Shaping a minibinder against an Enterobacterales morphogenetic protein

An isoleucine near the end of a helix offers a greasy knob on the surface of our target, a morphogenetic protein from Enterobacterales. Around it lie negatively charged glutamates, histidines and a loop rich in glycine and proline. The binder is a 63-residue miniprotein with three helices.

The target sequence is: MKERGMIFNEYQVRALLDGSMTQVRRPIKWRQTRATEIAERDDGSMWPWSEDAEHVCDYWHPCPFGAVGDVIYVRESFSRLDSFNFFDPAVPHEVPDFWYWADGDPEWGDWTRPQSGAVMPRAASRITLEITGIRVEKLQTANESDLLNDLGDMLEHCETVAGRAFNHAEHYAIAGVPVGLCPEMHGFKAWWDKTNGAGSFDSNPWVWVIEFKVVPNVQDNPA

The starting binder is: GAMTKEEQIALINESIKYASPEVRAELEELIRELEGMDDEDKALELYKEKRKVIRDNQRRAQQ

Co-folded model of the target and the binder:
């Protein structure tokens, strides 16, 4: 069992916490792998492959995010506590070291500005996922419901690229103007392209699909 | 956080600019309903439900 960090934004973290997100998609990073193509394995599944020049045989490249049975610790937007009013009744009995912006704005304390999950120390991670499945497929093979679940609740948030693109397409669709993709998928495409590069959605790229379940946090401070 | 009532109304007004008279009437009634609601959570639920119904009716009419 190995443990790796993965970054989720606050909208996705809320979906992990409420149990609605059970899979996530990450594009295959061709510049970070020696795989030359996606090929079919003996069991019919697709997987990154290259020829091993020294041995003239198949080499199946492992998923960089792990294998079934491995764990992911979730890295999310967080802040550290700068100070608090000892007499404020909103201050909890045990004062936490971290605030997680997926939980909303704190009602107490002075917190540092939000920091990216990229700089989150392992000790601050509160969500652990166990990988239950890994597959490779083209992005647009998935049904729309599954793709939209990757967004968490972004479509409900006007400050997100997904929310803005969704609402823009939605007001045309409500008015009866043809919009092509359904408005929710305009949101997904906009977010996907911002995250993974212009034109990425339309190229229908190969992606890792990582299935998981939330498990008890294995650090020394479970809830 | 979640879309406020004011944000909902602003988006509806953008849709009205392109709407047929029938759809405009439906959207204007939705604005009045939202303005009459004090509960932001219920307003958001109504907004989501009504926008989906109107959108789905428009999609069917295009077929």

All structures and outcomes here are computed, and none has been checked by experiment. At the start, binder helix 1 lies against target N167, H171 and Y172, while helix 3 covers the isoleucine, I174, and forms salt bridges with target E156, E170 and E184. Each trial mutates the parent, meaning the best design so far. Residues numbered above 63 always belong to the target.

What does N13R do, at a position in binder helix 1 where the asparagine has no lasting contact with the target? Predicted binding stays about level, and the parent is kept. The model cannot place the variant with confidence, so there are no new contacts to interpret.

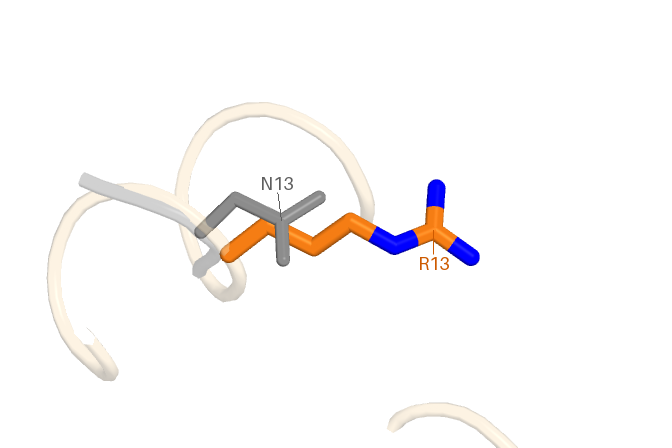
N13R is shown with the old side chain in gray and the new in orange; target residues are blue in these close-ups, though none is near enough to appear here. The close-ups each come from a single predicted structure, whose polar contacts are dashed; a bond that most other predictions lack is treated as absent in the text.

Binder L44, in helix 3, also lacks a steady partner, so what follows from L44F? The variant outperforms the parent in silico by a wide margin and becomes the new parent. F44 now rests against target E156, while binder K48 stops packing there and binder M3 leaves target C158. The larger ring probably reaches the glutamate's carbon chain across a gap that leucine leaves open in this design.

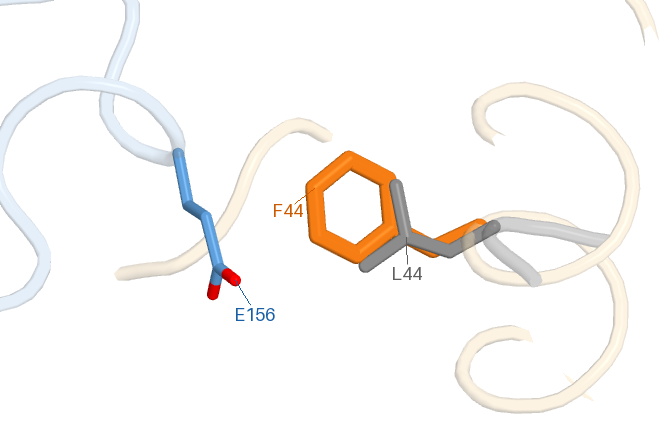
L44F is shown beside target E156.

How do A2R and Y18D fare together, when binder A2 in the opening loop only grazes target E156 and H157, and Y18 in helix 1 only brushes target Y172 and A175? The pair is predicted to bind far better, and both mutations are carried forward. R2 forms a salt bridge with E156 and a backbone hydrogen bond to H157, while D18 hydrogen bonds to target H171. Binder M3 also returns to C158, and binder R55 settles against I174. Glancing contacts seem to have given way to well-matched polar ones, although this trial cannot divide the credit.

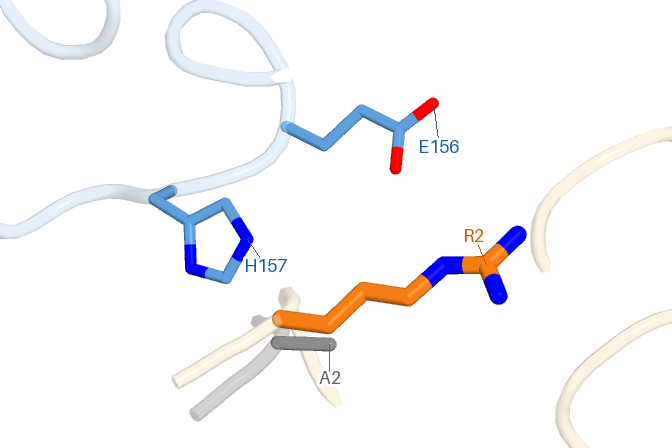
A2R is shown with target E156 and H157.

Binder F44 leans on target E156, while Q62, late in helix 3, hydrogen bonds to the backbone of target G176 and touches P178. What comes of combining F44Y with Q62R? Computed binding goes down sharply, and the parent stands. Y44 hydrogen bonds to E156, but R62 finds no steady partner. The binder's opening loop trades its backbone bonds with E156 and H157 for ones from G1 to target C158 and E159, and D18 loses its bond to H171. Either mutation could be responsible, and the new hydrogen bonds evidently do not cover the losses.

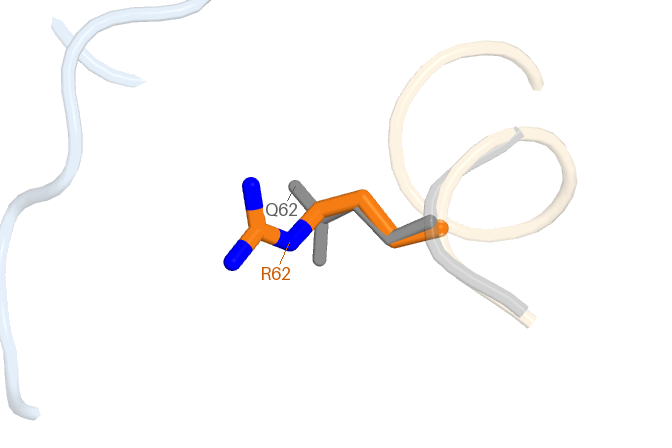
Q62R is shown with the old binder laid onto the new pose and no target residue near enough to draw.

What about Q58I, where the binder's helix 3 glutamine lies against target I174 and G176? By the model, this variant is much less likely to bind, and it is set aside. I58 touches the same residues, so its own contacts do not explain the drop. Elsewhere, binder L27 gains contact with I174 as R51 loses it, and R2 and M3 lose their backbone bonds to the target. A branched, nonpolar side chain may sit awkwardly beside the target's loop and disturb the wider fit.

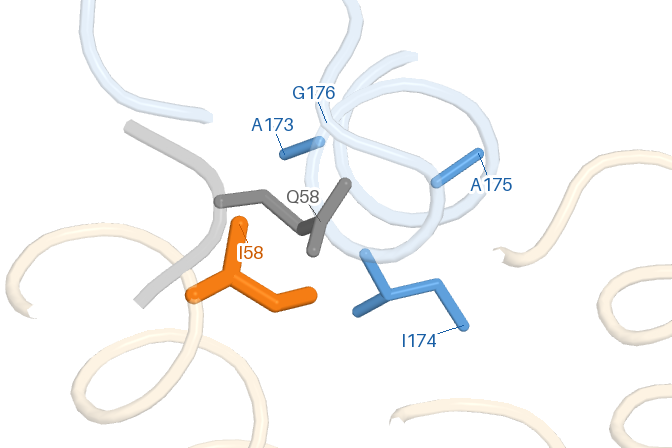
Q58I is shown with target A173, I174, A175 and G176.

Binder R2 holds target E156 and H157, while R55 in helix 3 forms salt bridges with E170 and E184 and lies along E170, A173, I174 and P183. How does the design respond to R2I with R55G? It underperforms badly in silico and is not kept. No reliable bound arrangement emerges. Removing positive charges that face an acidic surface is a plausible cause, and glycine may also loosen the helix, but the effects cannot be separated.

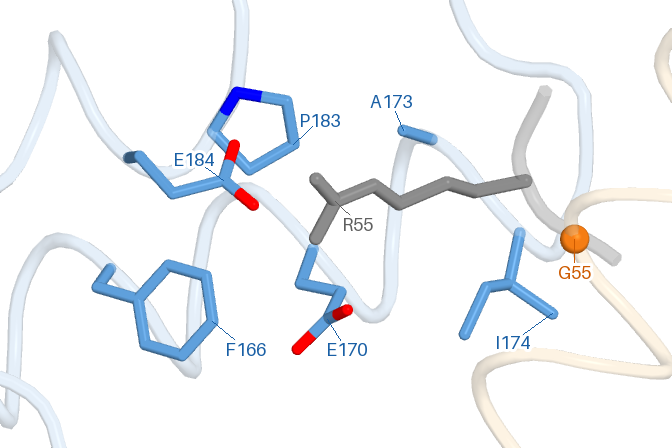
R55G is shown among target F166, E170, A173, I174, P183 and E184.

What happens with R2A and D18E, given that binder R2 pairs with target E156 and binder D18 hydrogen bonds to H171? The combination is predicted to diminish binding greatly, so the parent remains. A2 only skims E156 and H157, and E18 lies against target Y172 without the bond to H171. Binder S15 picks up bonds to H171 and L27 reaches I174, but R51, I54 and Q58 all lose their packing on that isoleucine. The missing salt bridge, the longer acid or both may pull helix 3 out of its best fit.

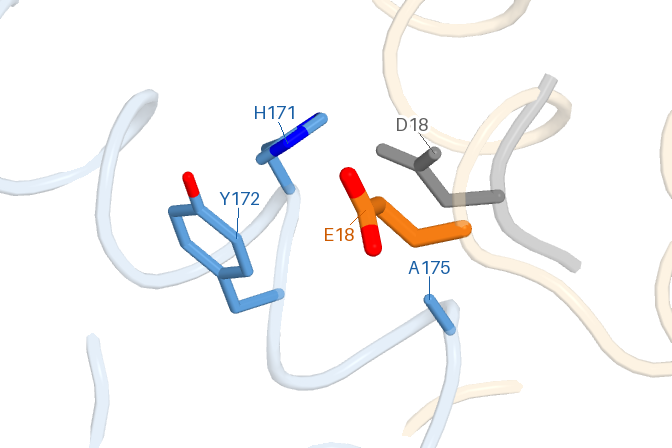
D18E is shown with target H171, Y172 and A175.

With binder F44 resting on target E156, what does the reversal F44L do in the present parent? Computed binding hardly moves, and the parent keeps F44. Leucine now reaches E156 too, and binder R2 adds packing against H157. The earlier advantage of phenylalanine therefore seems to depend on context: with R2 and D18 present, the binder may sit so that leucine can do the same job.

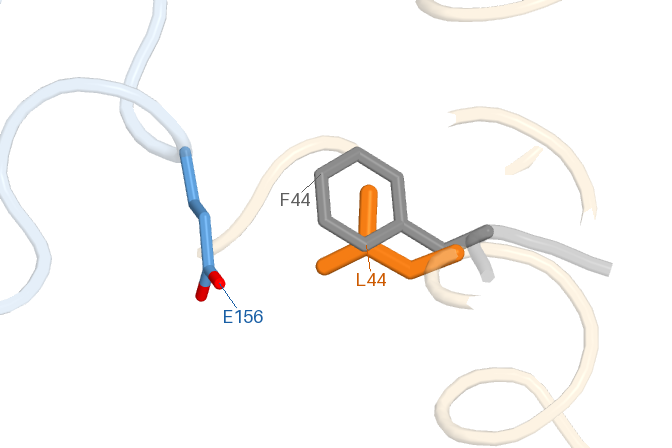
F44L is shown beside target E156.

And what does F44V do to that same contact between the binder's ring and target E156? This variant is predicted to bind far worse and is dropped. V44 has no steady contact, and the binder shifts on the target. Its opening loop moves toward C158, E159 and N167, giving up the backbone bonds of R2 and M3, and D18 loses its bond to H171. Valine is probably too short to reach E156, and its branching near the backbone suits a helix less well than leucine's shape does.

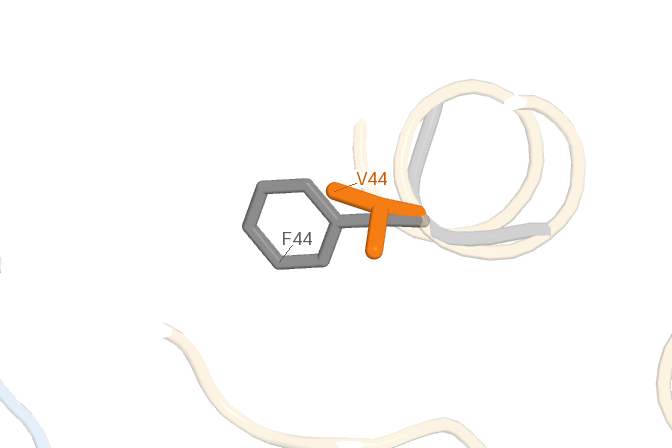
F44V is shown with the old binder laid onto the new pose and no target residue within drawing range.

Binder R51, in helix 3, forms a salt bridge with target E170 and presses against both E170 and I174. Where does R51P lead? Computed binding falls steeply, leaving the parent in place. The model finds no trustworthy placement for the variant. Proline removes the charge and the long side chain, and it cannot donate the backbone hydrogen bond a helix needs, so it may damage both the contact and the helix carrying it.

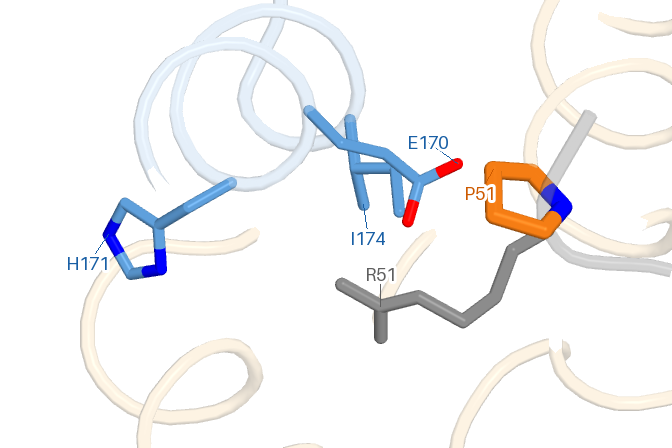
R51P is shown laid onto the earlier design's pose, with target E170, H171 and I174.

What is the effect of K48N with R55H, both in helix 3, where binder K48 pairs with target E156 and R55 with E170 and E184? The model rates the variant far less likely to bind, and neither mutation is retained. N48 has no lasting partner, and H55 keeps only a contact with I174. The binder shifts, with the same changes at its opening loop and D18 as under F44V. Shorter, largely uncharged side chains presumably cannot hold the glutamates, though the share of each mutation is unknown.

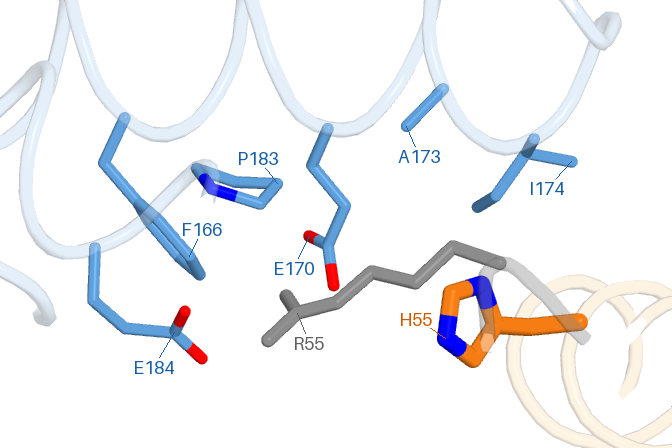
R55H is shown among target F166, E170, A173, I174, P183 and E184.

In the binder's opening loop, R2 engages target E156 and H157, while M3 bonds backbone to backbone with E156 and nestles against C158. What do R2A and M3L bring? Together they are predicted to weaken binding greatly, and the parent is unchanged. A2 scarcely meets E156 and C158, while L3 touches C158 and N167. Binder G1 gains bonds to C158 and E159, but D18 loses its bond to H171 and F44 comes off E156. The loop appears to settle differently, at a cost that cannot be assigned to either mutation alone.

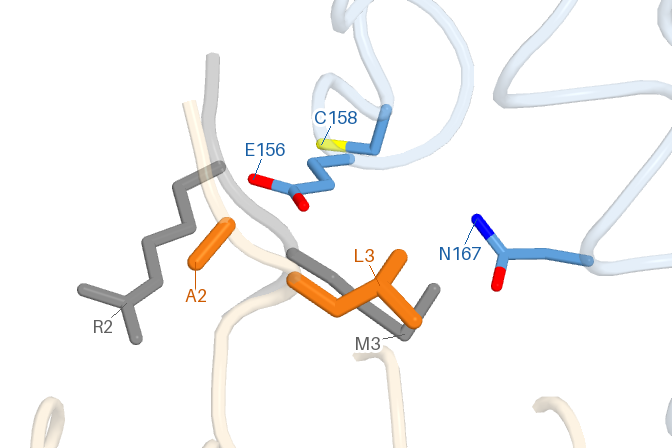
M3L and R2A are shown with target E156, C158 and N167, with the old binder laid onto the new pose.

How does R2M fare alone, replacing the binder arginine that pairs with target E156 and bonds through its backbone to H157? It underperforms the parent heavily in silico and is discarded. Its position on the target is too uncertain to read contacts from. Methionine is long and flexible but uncharged, so this isolated change suggests that arginine's charged tip matters here. That reading also fits the paired trials carrying R2A or R2I.

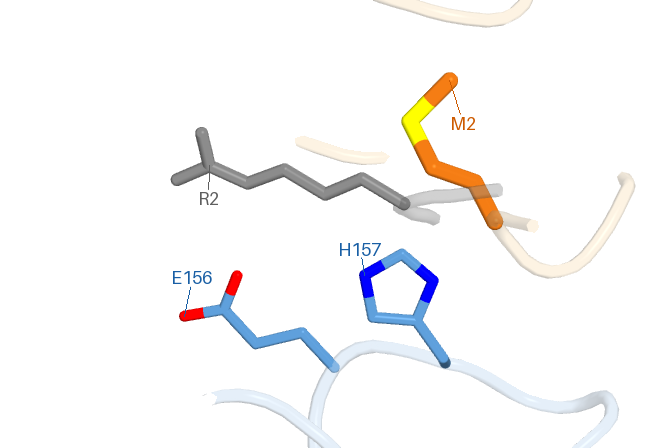
R2M is shown with target E156 and H157.

What results from F44K with Q62Y, when binder F44 touches target E156 and Q62 holds the target loop at G176 and P178? Predicted binding is much worse, so the parent stays. No dependable complex is modelled, which leaves the cause open. Lysine might seem a natural partner for E156, but it lacks the ring's broad surface, and tyrosine may be unable to copy glutamine's bond to the loop.

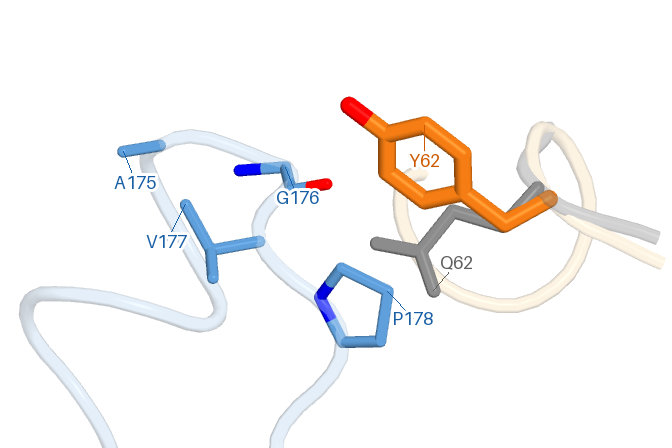
Q62Y is shown laid onto the earlier design's pose, with target A175, G176, V177 and P178.

Binder I12, in helix 1, makes no steady contact with the target, so what does I12T change? The mutation is predicted to boost binding, and the variant becomes the parent. T12 has no steady contact either, but in helix 3, binder Q58 gains a hydrogen bond to the backbone of target I174, and R59 gains one to the backbone of G180. A small adjustment between the binder's helices could be responsible, although contacts at position 12 do not explain the gain.

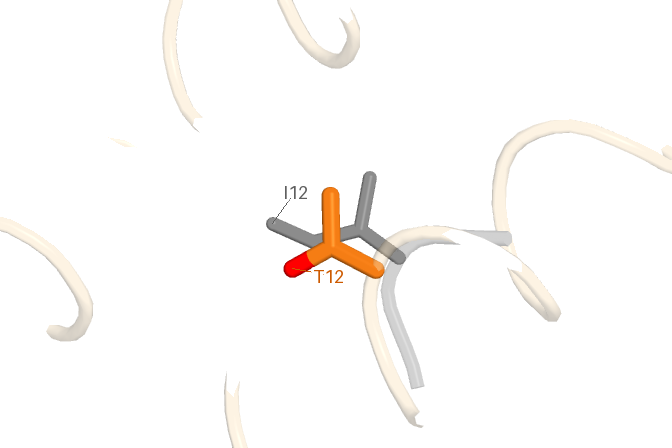
I12T is shown with no target residue close enough to draw.

The best design overall carries A2R, I12T, Y18D and L44F. It is predicted to bind far better than the starting binder, and its interface is modelled with confidence.

Its sequence is: GRMTKEEQIALTNESIKDASPEVRAELEELIRELEGMDDEDKAFELYKEKRKVIRDNQRRAQQ

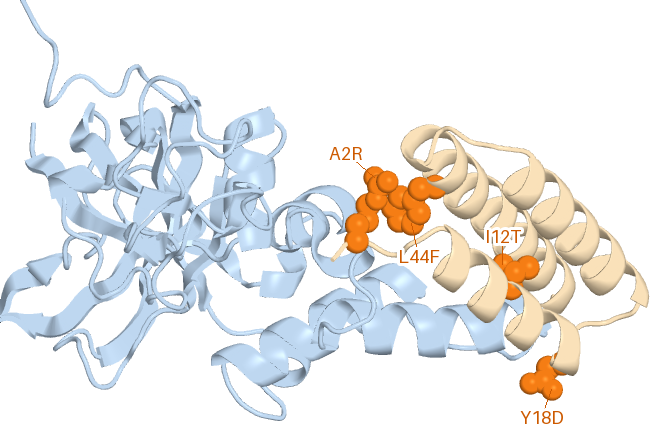
The whole final complex is shown with the target in pale blue, the binder in pale orange and the side chains that differ from the start as orange spheres.

For this target, the predictions favor a binder whose helix 3 meets the glutamates with long, positive side chains while surrounding I174. Binder K48 pairs with target E156, R51 with E170, and R55 with E170 and E184, and R51, I54, R55 and Q58 all lie against the isoleucine. Farther along, the polar side chains of binder Q58, R59 and Q62 hydrogen bond to the target's backbone. Binder position 44 does best with a nonpolar side chain long enough to reach E156, either phenylalanine or, once R2 and D18 are present, leucine.

Outside that helix, the predictions favor arginine at binder position 2, although its salt bridge to E156 is not a steady feature of the final model. They also favor an opening loop whose backbone bonds to target E156 and H157, with M3 against C158. Aspartate at binder position 18 suits H171, though it is never tested alone, and threonine at 12 seems to help indirectly. The single changes to avoid are methionine at 2, valine at 44, proline at 51 and isoleucine at 58. Paired changes that strip the charge from K48 or R55, or replace Q62, also lower predicted binding, with less certainty about which mutation is responsible.